User: The target is the XisI protein from Cuspidothrix issatschenkoi.

Target sequence: MDRIETYRNMIRNALKSYLDISYANANIRNRAAFDSESDQYLIISEGWAEKKHLHSCLIHIEIINGKVWIQCDNTEYGVANELMQSGIPKEDIVLGFHEPNVRQYTGFAVA

Starting minibinder: MSKKEELFERLKEFFEELKENPEYSENPGKRRRAFEDEFYLIVKELGIKNLDEIEELLSEARELYKKYFSQ

Reply: All structures and changes in binding discussed here are computed predictions, with no measurement to confirm them.

User: The binder's D37, in helix 3, hydrogen-bonds to the target's H98. What does D37→S do?

Reply: The modelled interface improves greatly, making this the best design so far. Serine only grazes H98 in this model, so the contacts don't explain the gain. Possibly a small, neutral side chain is easier to accommodate here than a carboxylate, which is costly to strip of water.

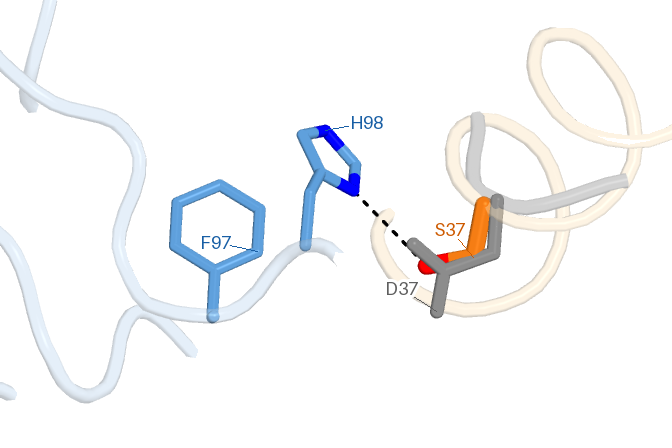
The binder's D37→S near target F97 and H98, with the old side chain gray, the new one orange and target residues blue. Dashes in these pictures mark polar contacts in a single prediction; the text counts only contacts that most of the models share.

User: What about K12→R? That lysine, in the binder's helix 1, has no lasting contact with the target.

Reply: The mutant ranks about the same and is not kept. Arginine makes no stable contact either, and it preserves the positive charge. Elsewhere, a salt bridge from binder E55 to target K90 disappears at no apparent cost.

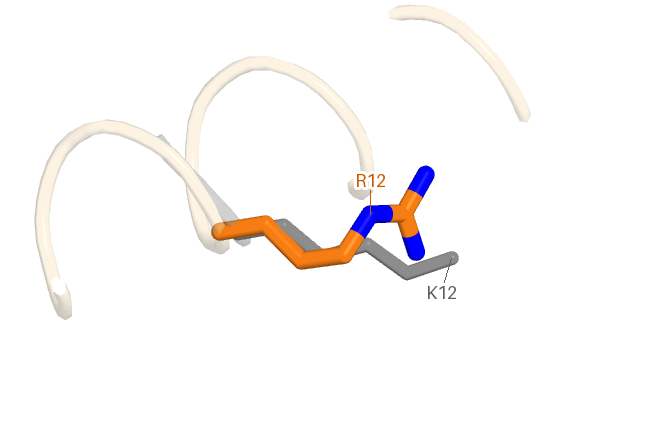
The binder's K12→R, with no target residue close enough to draw.

User: Take R33→V, L41→E and N50→D together. In helix 3, binder R33 hydrogen-bonds to target N74 and rests on F97, while L41 brushes target V102. N50 is in a loop, without steady contact.

Reply: This mutant ranks better, and all three swaps carry forward. V33 gives up the hydrogen bond but stays against F97, and binder E36 gains a hydrogen bond to target H98. E41 lies near the like charge of target E99, and D50 stays unengaged. A compact hydrophobic group may be all that F97's ring needs, though no swap can be credited alone.

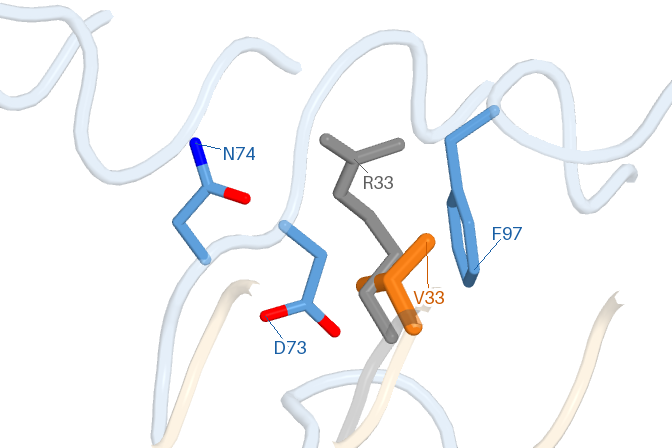
The binder's R33→V beside target D73, N74 and F97.

User: How do R32→L, Y40→Q and L51→A fare? Binder R32 hydrogen-bonds to the backbone of target D73, T75 and E76, forms a salt bridge with D73 and leans on Y77. Y40 lies against target V102, Y105 and T106, and L51, in helix 4, meets Y105 and G107.

Reply: They rank far worse than the best design so far. The binder can no longer be placed reliably, so there are no new contacts to interpret. Leucine cannot supply arginine's charge or hydrogen bonds, and the other swaps remove hydrophobic surface. Any of these losses could contribute.

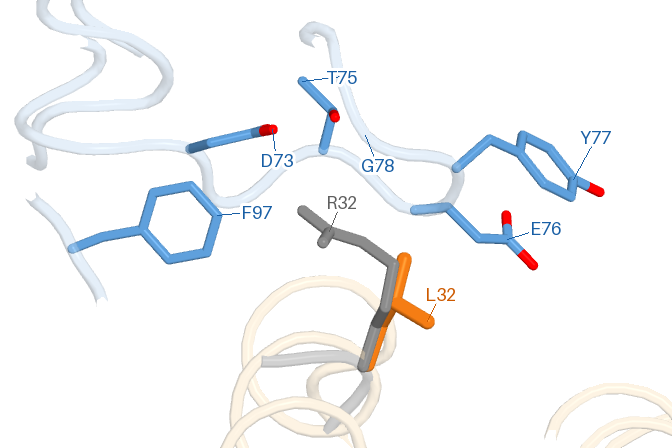
The binder's R32→L, laid onto the earlier design's pose, near target D73, T75, E76 and Y77.

User: And F14→A, I42→T and K49→E? These binder residues sit in helix 1, helix 3 and a loop, respectively, and none holds a contact with the target.

Reply: The modelled interface improves, and this becomes the best design so far, with all three swaps retained. None of the new residues engages the target, so contacts offer no explanation. An indirect effect through the binder's own packing or overall charge is possible.

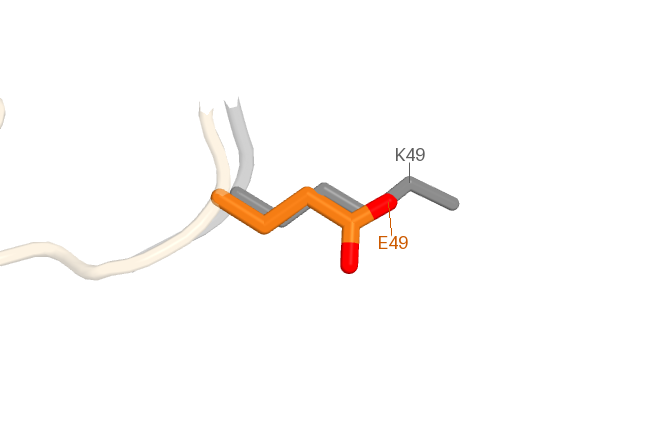
The binder's K49→E, with no target residue within drawing range.

User: Next come G29→Q, E41→L and V43→M, all in helix 3. Binder G29 skims target N74, T75 and E76. E41 touches target V102 and is near E99, and V43 sits against target Y105.

Reply: Here the modelled interface deteriorates sharply. Q29 meets N74 and L41 touches V102 and Y105, but M43 loses hold of Y105. Binder P28 also leaves target E76, and R32 loses its salt bridge to D73 and its hydrogen bond to E76's backbone. Added bulk at 29 may push the target's loop away from R32, although the swaps aren't separated.

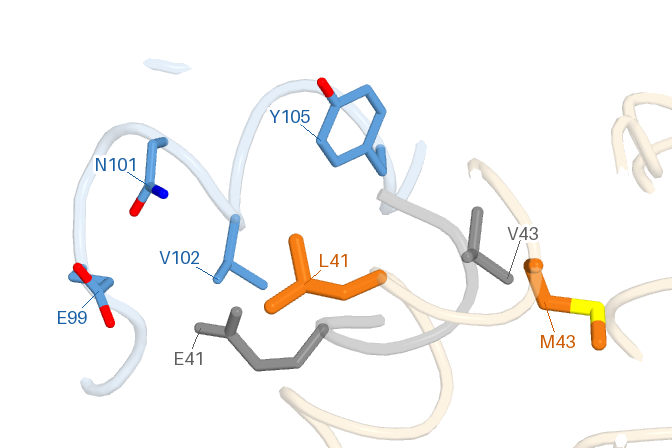
The binder's E41→L and V43→M near target E99, V102 and Y105.

User: What happens with K44→Q, I54→L and E55→A? Binder K44, in helix 3, and I54, in helix 4, both touch target Y105. E55 has no steady partner in the best design so far.

Reply: The mutant ranks worse. Q44 and L54 both still meet Y105, Q44 adds a hydrogen bond to the backbone of target N101, and A55 stays unengaged. However, binder L51 loses target G107. A subtle shift of helix 4 may cost more than the new bond gives.

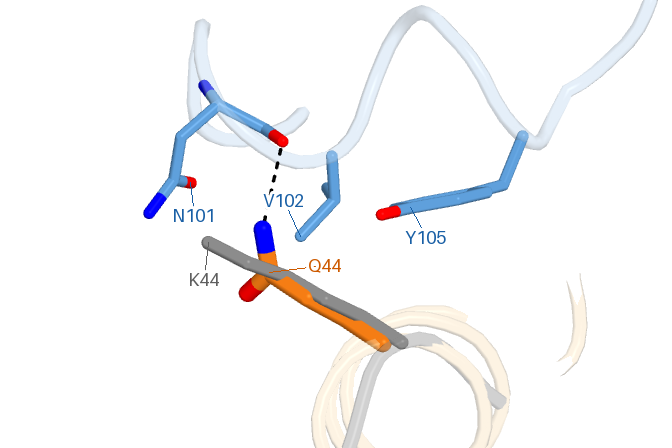
The binder's K44→Q beside target N101, V102 and Y105.

User: What about Y40→T alone? The binder's tyrosine now spans target H98, V102, Y105 and T106.

Reply: The modelled interface deteriorates greatly. Threonine reaches only V102, and the losses spread: binder V33 leaves target F97, E36 loses its hydrogen bond to H98, and L51 leaves Y105. Since this is a lone swap, it suggests that the large tyrosine both fills this patch and seats the surrounding contacts.

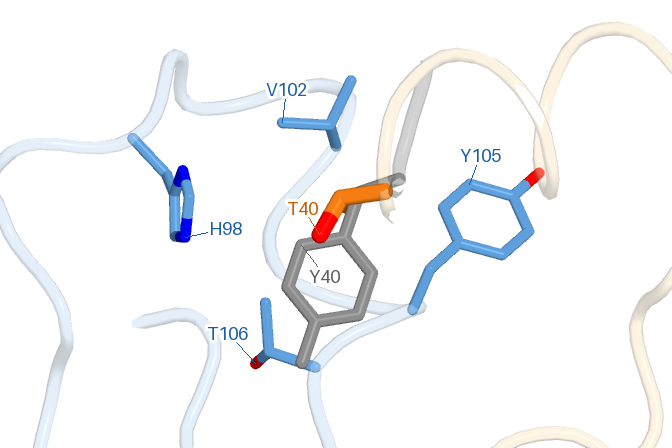
The binder's Y40→T among target H98, V102, Y105 and T106.

User: Consider E36→R, E41→M and V43→L, along helix 3. Binder E36 hydrogen-bonds to target H98, E41 touches V102 near E99, and V43 rests on Y105.

Reply: That combination ranks far worse, with no dependable binding geometry predicted. Arginine reverses the charge beside H98 and cannot accept a hydrogen bond as glutamate does, while leucine may fit valine's space poorly. Without a trustworthy structure, both remain guesses.

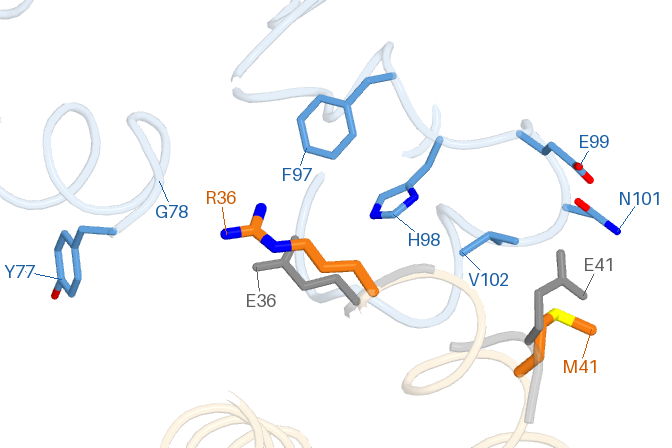
The binder's E41→M and E36→R near target F97, H98, E99 and V102.

User: How about Y40→E, I54→V and E55→K? Binder Y40 covers target H98, V102, Y105 and T106, I54 touches Y105, and E55 makes no lasting contact.

Reply: Against the best design so far, it ranks much worse, and the binder's position becomes uncertain. Glutamate puts a charge where an aromatic ring covered a largely nonpolar patch. That plausibly matters, given the threonine result, but the helix 4 swaps may share the cost.

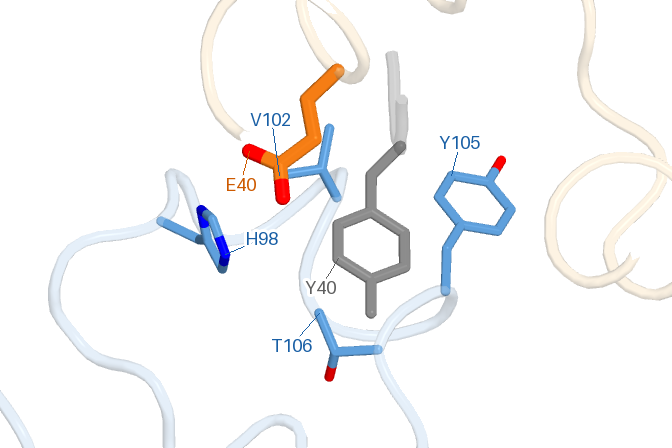
The binder's Y40→E near target H98, V102, Y105 and T106.

User: What do E41→K, L46→F and D52→K do? Binder E41 touches target V102 and sits near the similarly charged E99. L46, in helix 3, and D52, in helix 4, have no stable target contacts.

Reply: The ranking is essentially unchanged, so the best design so far stays. K41 forms a salt bridge with E99 in place of the V102 contact, while F46 and K52 remain unengaged. Turning repulsion into attraction brings no net gain here, perhaps because water screens these charges or the other changes offset it.

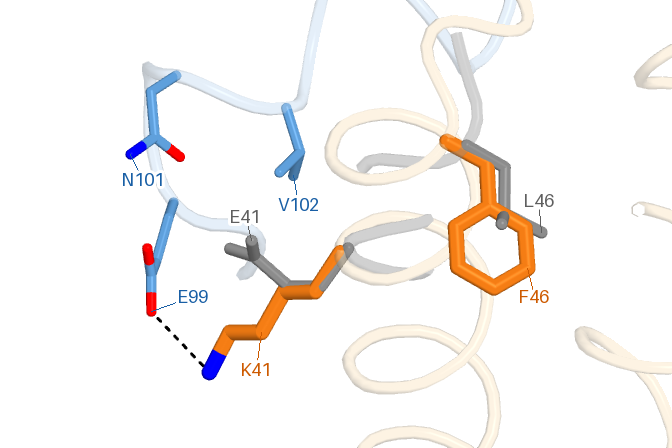
The binder's E41→K and L46→F, with target E99, N101 and V102.

User: Now Y40→F, E41→R and I54→M. Binder Y40 contacts target H98, V102, Y105 and T106, E41 lies by V102 and E99, and I54 meets Y105.

Reply: The modelled interface deteriorates markedly. F40 keeps V102, Y105 and T106 but loses H98. R41 makes a salt bridge with E99 and M54 still touches Y105, yet binder V43 leaves Y105 and L51 leaves G107. Tyrosine's hydroxyl may matter, or methionine may disturb the fit around Y105; this mutant cannot tell them apart.

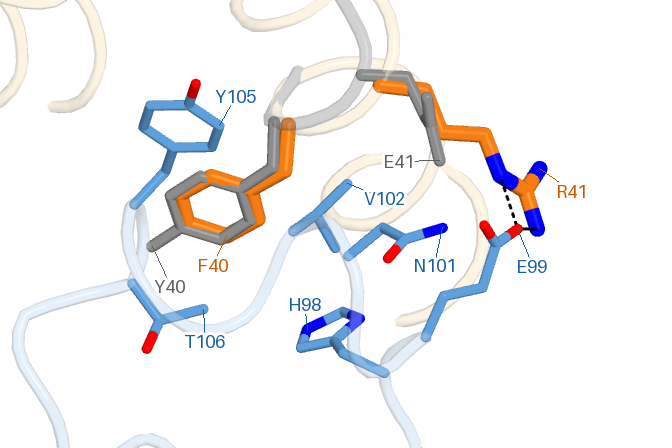
The binder's Y40→F and E41→R near target H98, E99, V102, Y105 and T106.

User: And R32→Y, I48→V and I54→V? Binder R32 bonds to target D73, T75 and E76 and leans on Y77. I48, in a loop, grazes target Y105, and I54 rests against it.

Reply: These rank far worse. Y32 merely lies against E76, without arginine's hydrogen bonds or salt bridge, and both valines only brush Y105. Binder E36 gains packing against target H98, but P28 loses E76 and L51 loses G107. The likely trouble is a loosening at both ends of the interface.

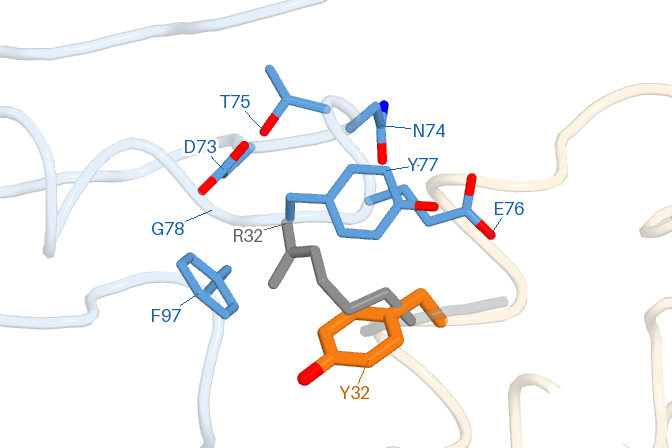
The binder's R32→Y beside target D73, T75, E76 and Y77.

User: What about R32→G, E36→D and E41→K? Binder R32 holds the target's D73 to Y77 stretch, E36 hydrogen-bonds to H98, and E41 is next to V102 and E99.

Reply: The modelled interface deteriorates severely. G32 has no lasting contact, the shorter D36 scarcely reaches H98, and binder P28 comes off target E76. K41 again pairs with E99. Because that lysine also appears in a mutant with an unchanged ranking, the losses at 32 and 36 are the likelier causes.

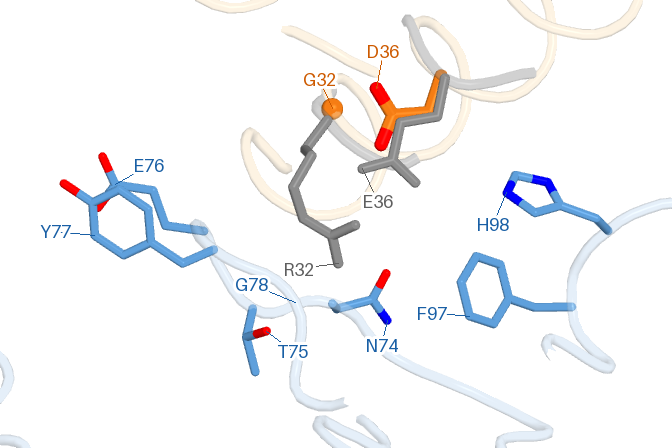
The binder's R32→G and E36→D near target T75, E76, Y77 and H98.

User: Binder K30, in helix 3, lightly touches target N74. How does K30→R fare?

Reply: It ranks about level with the best design so far and is not adopted. Arginine makes only glancing contact with target S56 and N74. At this peripheral position, one long, positive side chain seems to serve as well as the other.

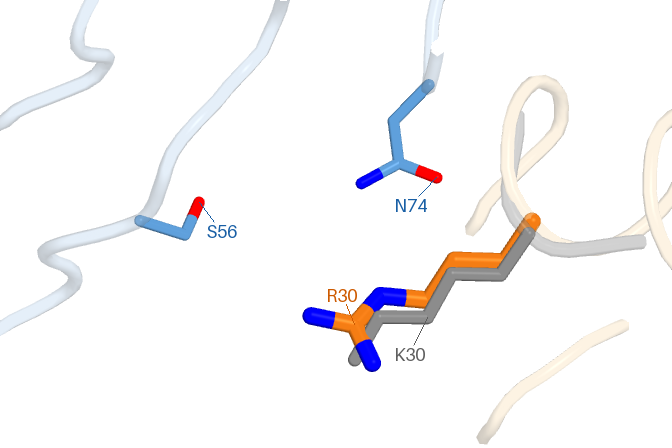
The binder's K30→R near target S56 and N74.

User: Take P28→L, G29→P and I48→G. Binder P28 rests on target E76, G29 skims N74, T75 and E76, and I48 grazes Y105.

Reply: The mutant ranks much worse. L28 has no stable contact, P29 presses against N74 and T75, and G48 remains marginal to Y105. Moving the proline may distort this end of helix 3, and glycine may loosen the binder's loop. As with glutamine, a larger residue at 29 accompanies a loss of position 28's contact with E76.

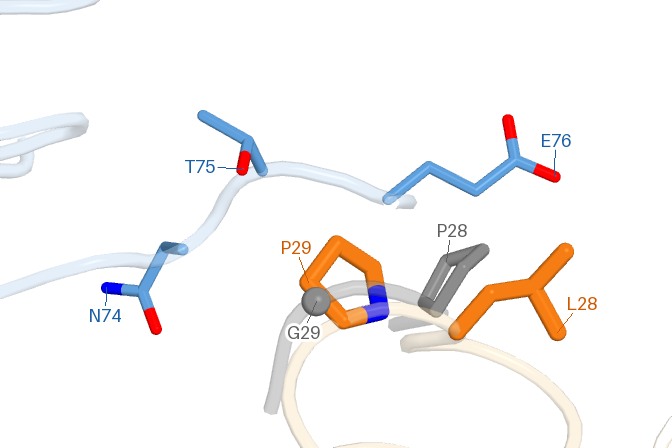
The binder's G29→P and P28→L beside target N74, T75 and E76.

User: What comes of K30→L, K44→F and I54→V? Binder K30 brushes target N74, while K44 and I54 both touch Y105.

Reply: The modelled interface deteriorates by a wide margin. L30 settles against N74, F44 meets target N101, V102 and Y105, and V54 keeps Y105. Meanwhile binder E36 loses its hydrogen bond to H98, and L51 loses G107. The new hydrophobic contacts may shift the binder out of its earlier fit, though no single swap is isolated.

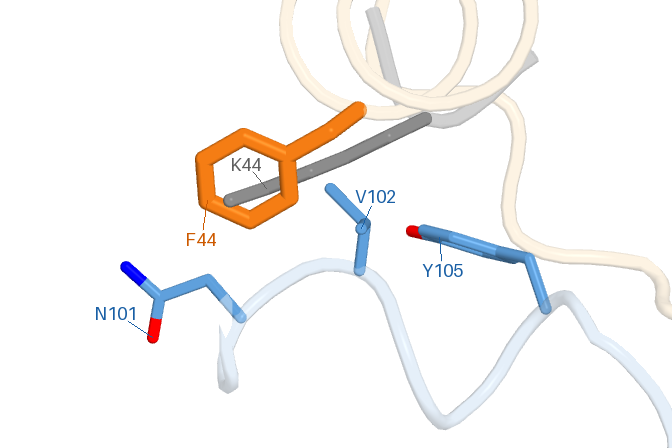
The binder's K44→F near target N101, V102 and Y105.

User: How about R32→I, E36→Y and Y40→H? Binder R32 bonds to target D73, T75 and E76 and touches Y77. E36 hydrogen-bonds to H98, and Y40 covers H98, V102, Y105 and T106.

Reply: This ranks far worse, and no reliable placement of the binder emerges. Isoleucine lacks arginine's polar tip, tyrosine replaces a carboxylate with a bulky ring, and histidine is smaller and more polar than tyrosine. Both main contact regions are probably compromised.

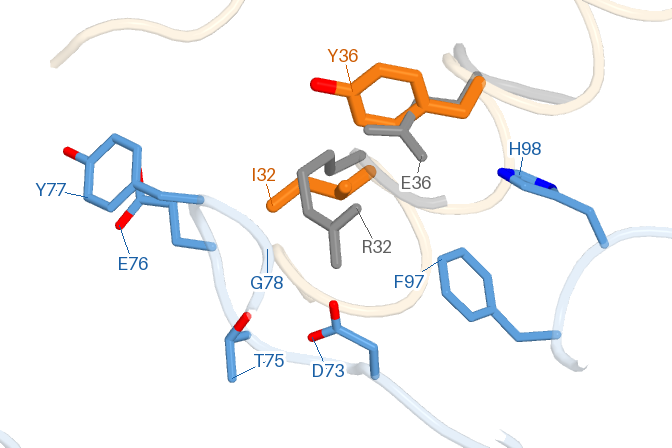
The binder's R32→I and E36→Y, overlaid on the earlier design's pose, near target D73, E76, Y77 and H98.

User: Which design is best overall?

Reply: It is the one carrying F14→A, R33→V, D37→S, L41→E, I42→T, K49→E and N50→D. It ranks far better than the starting design, and its interface is predicted with confidence.

Final sequence: MSKKEELFERLKEAFEELKENPEYSENPGKRRVAFESEFYETVKELGIEDLDEIEELLSEARELYKKYFSQ

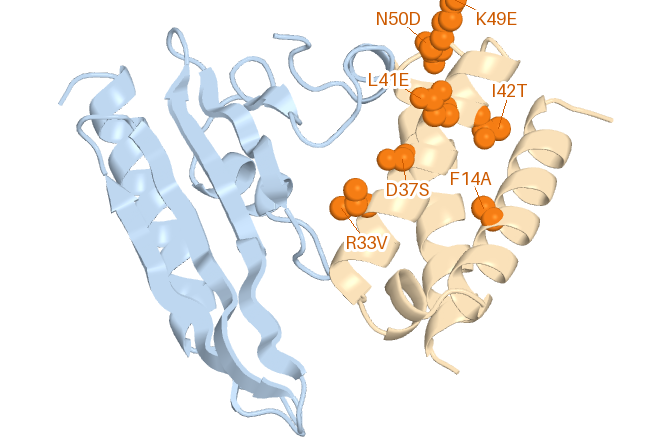
The whole final complex, with the target pale blue, the binder pale orange and side chains that differ from the start as orange spheres.

User: What does this target want from a binder?

Reply: The predictions favor two anchors on helix 3. Arginine at 32 hydrogen-bonds to the backbone of target D73, T75 and E76 and pairs with D73's charge. Tyrosine at 40 covers target H98, V102, Y105 and T106. Every mutant replacing either ranks far worse, though only Y40→T isolates the effect.

Between them, the favored binder has a compact valine at 33 against target F97, plus glutamate at 36 and a small, neutral serine at 37, both hydrogen-bonded to H98 in the final model. Serine over aspartate is the clearest single gain. Binder V43, K44, L51 and I54 surround target Y105 with aliphatic surface, while P28 and G29 sit by the target's N74 to E76 loop.

The predictions argue against shrinking the anchors and, more tentatively, against adding bulk at 29 or reshaping the side chains around Y105. A salt bridge to target E99 brings no evident gain, and new contacts do not appear to pay when established ones are lost.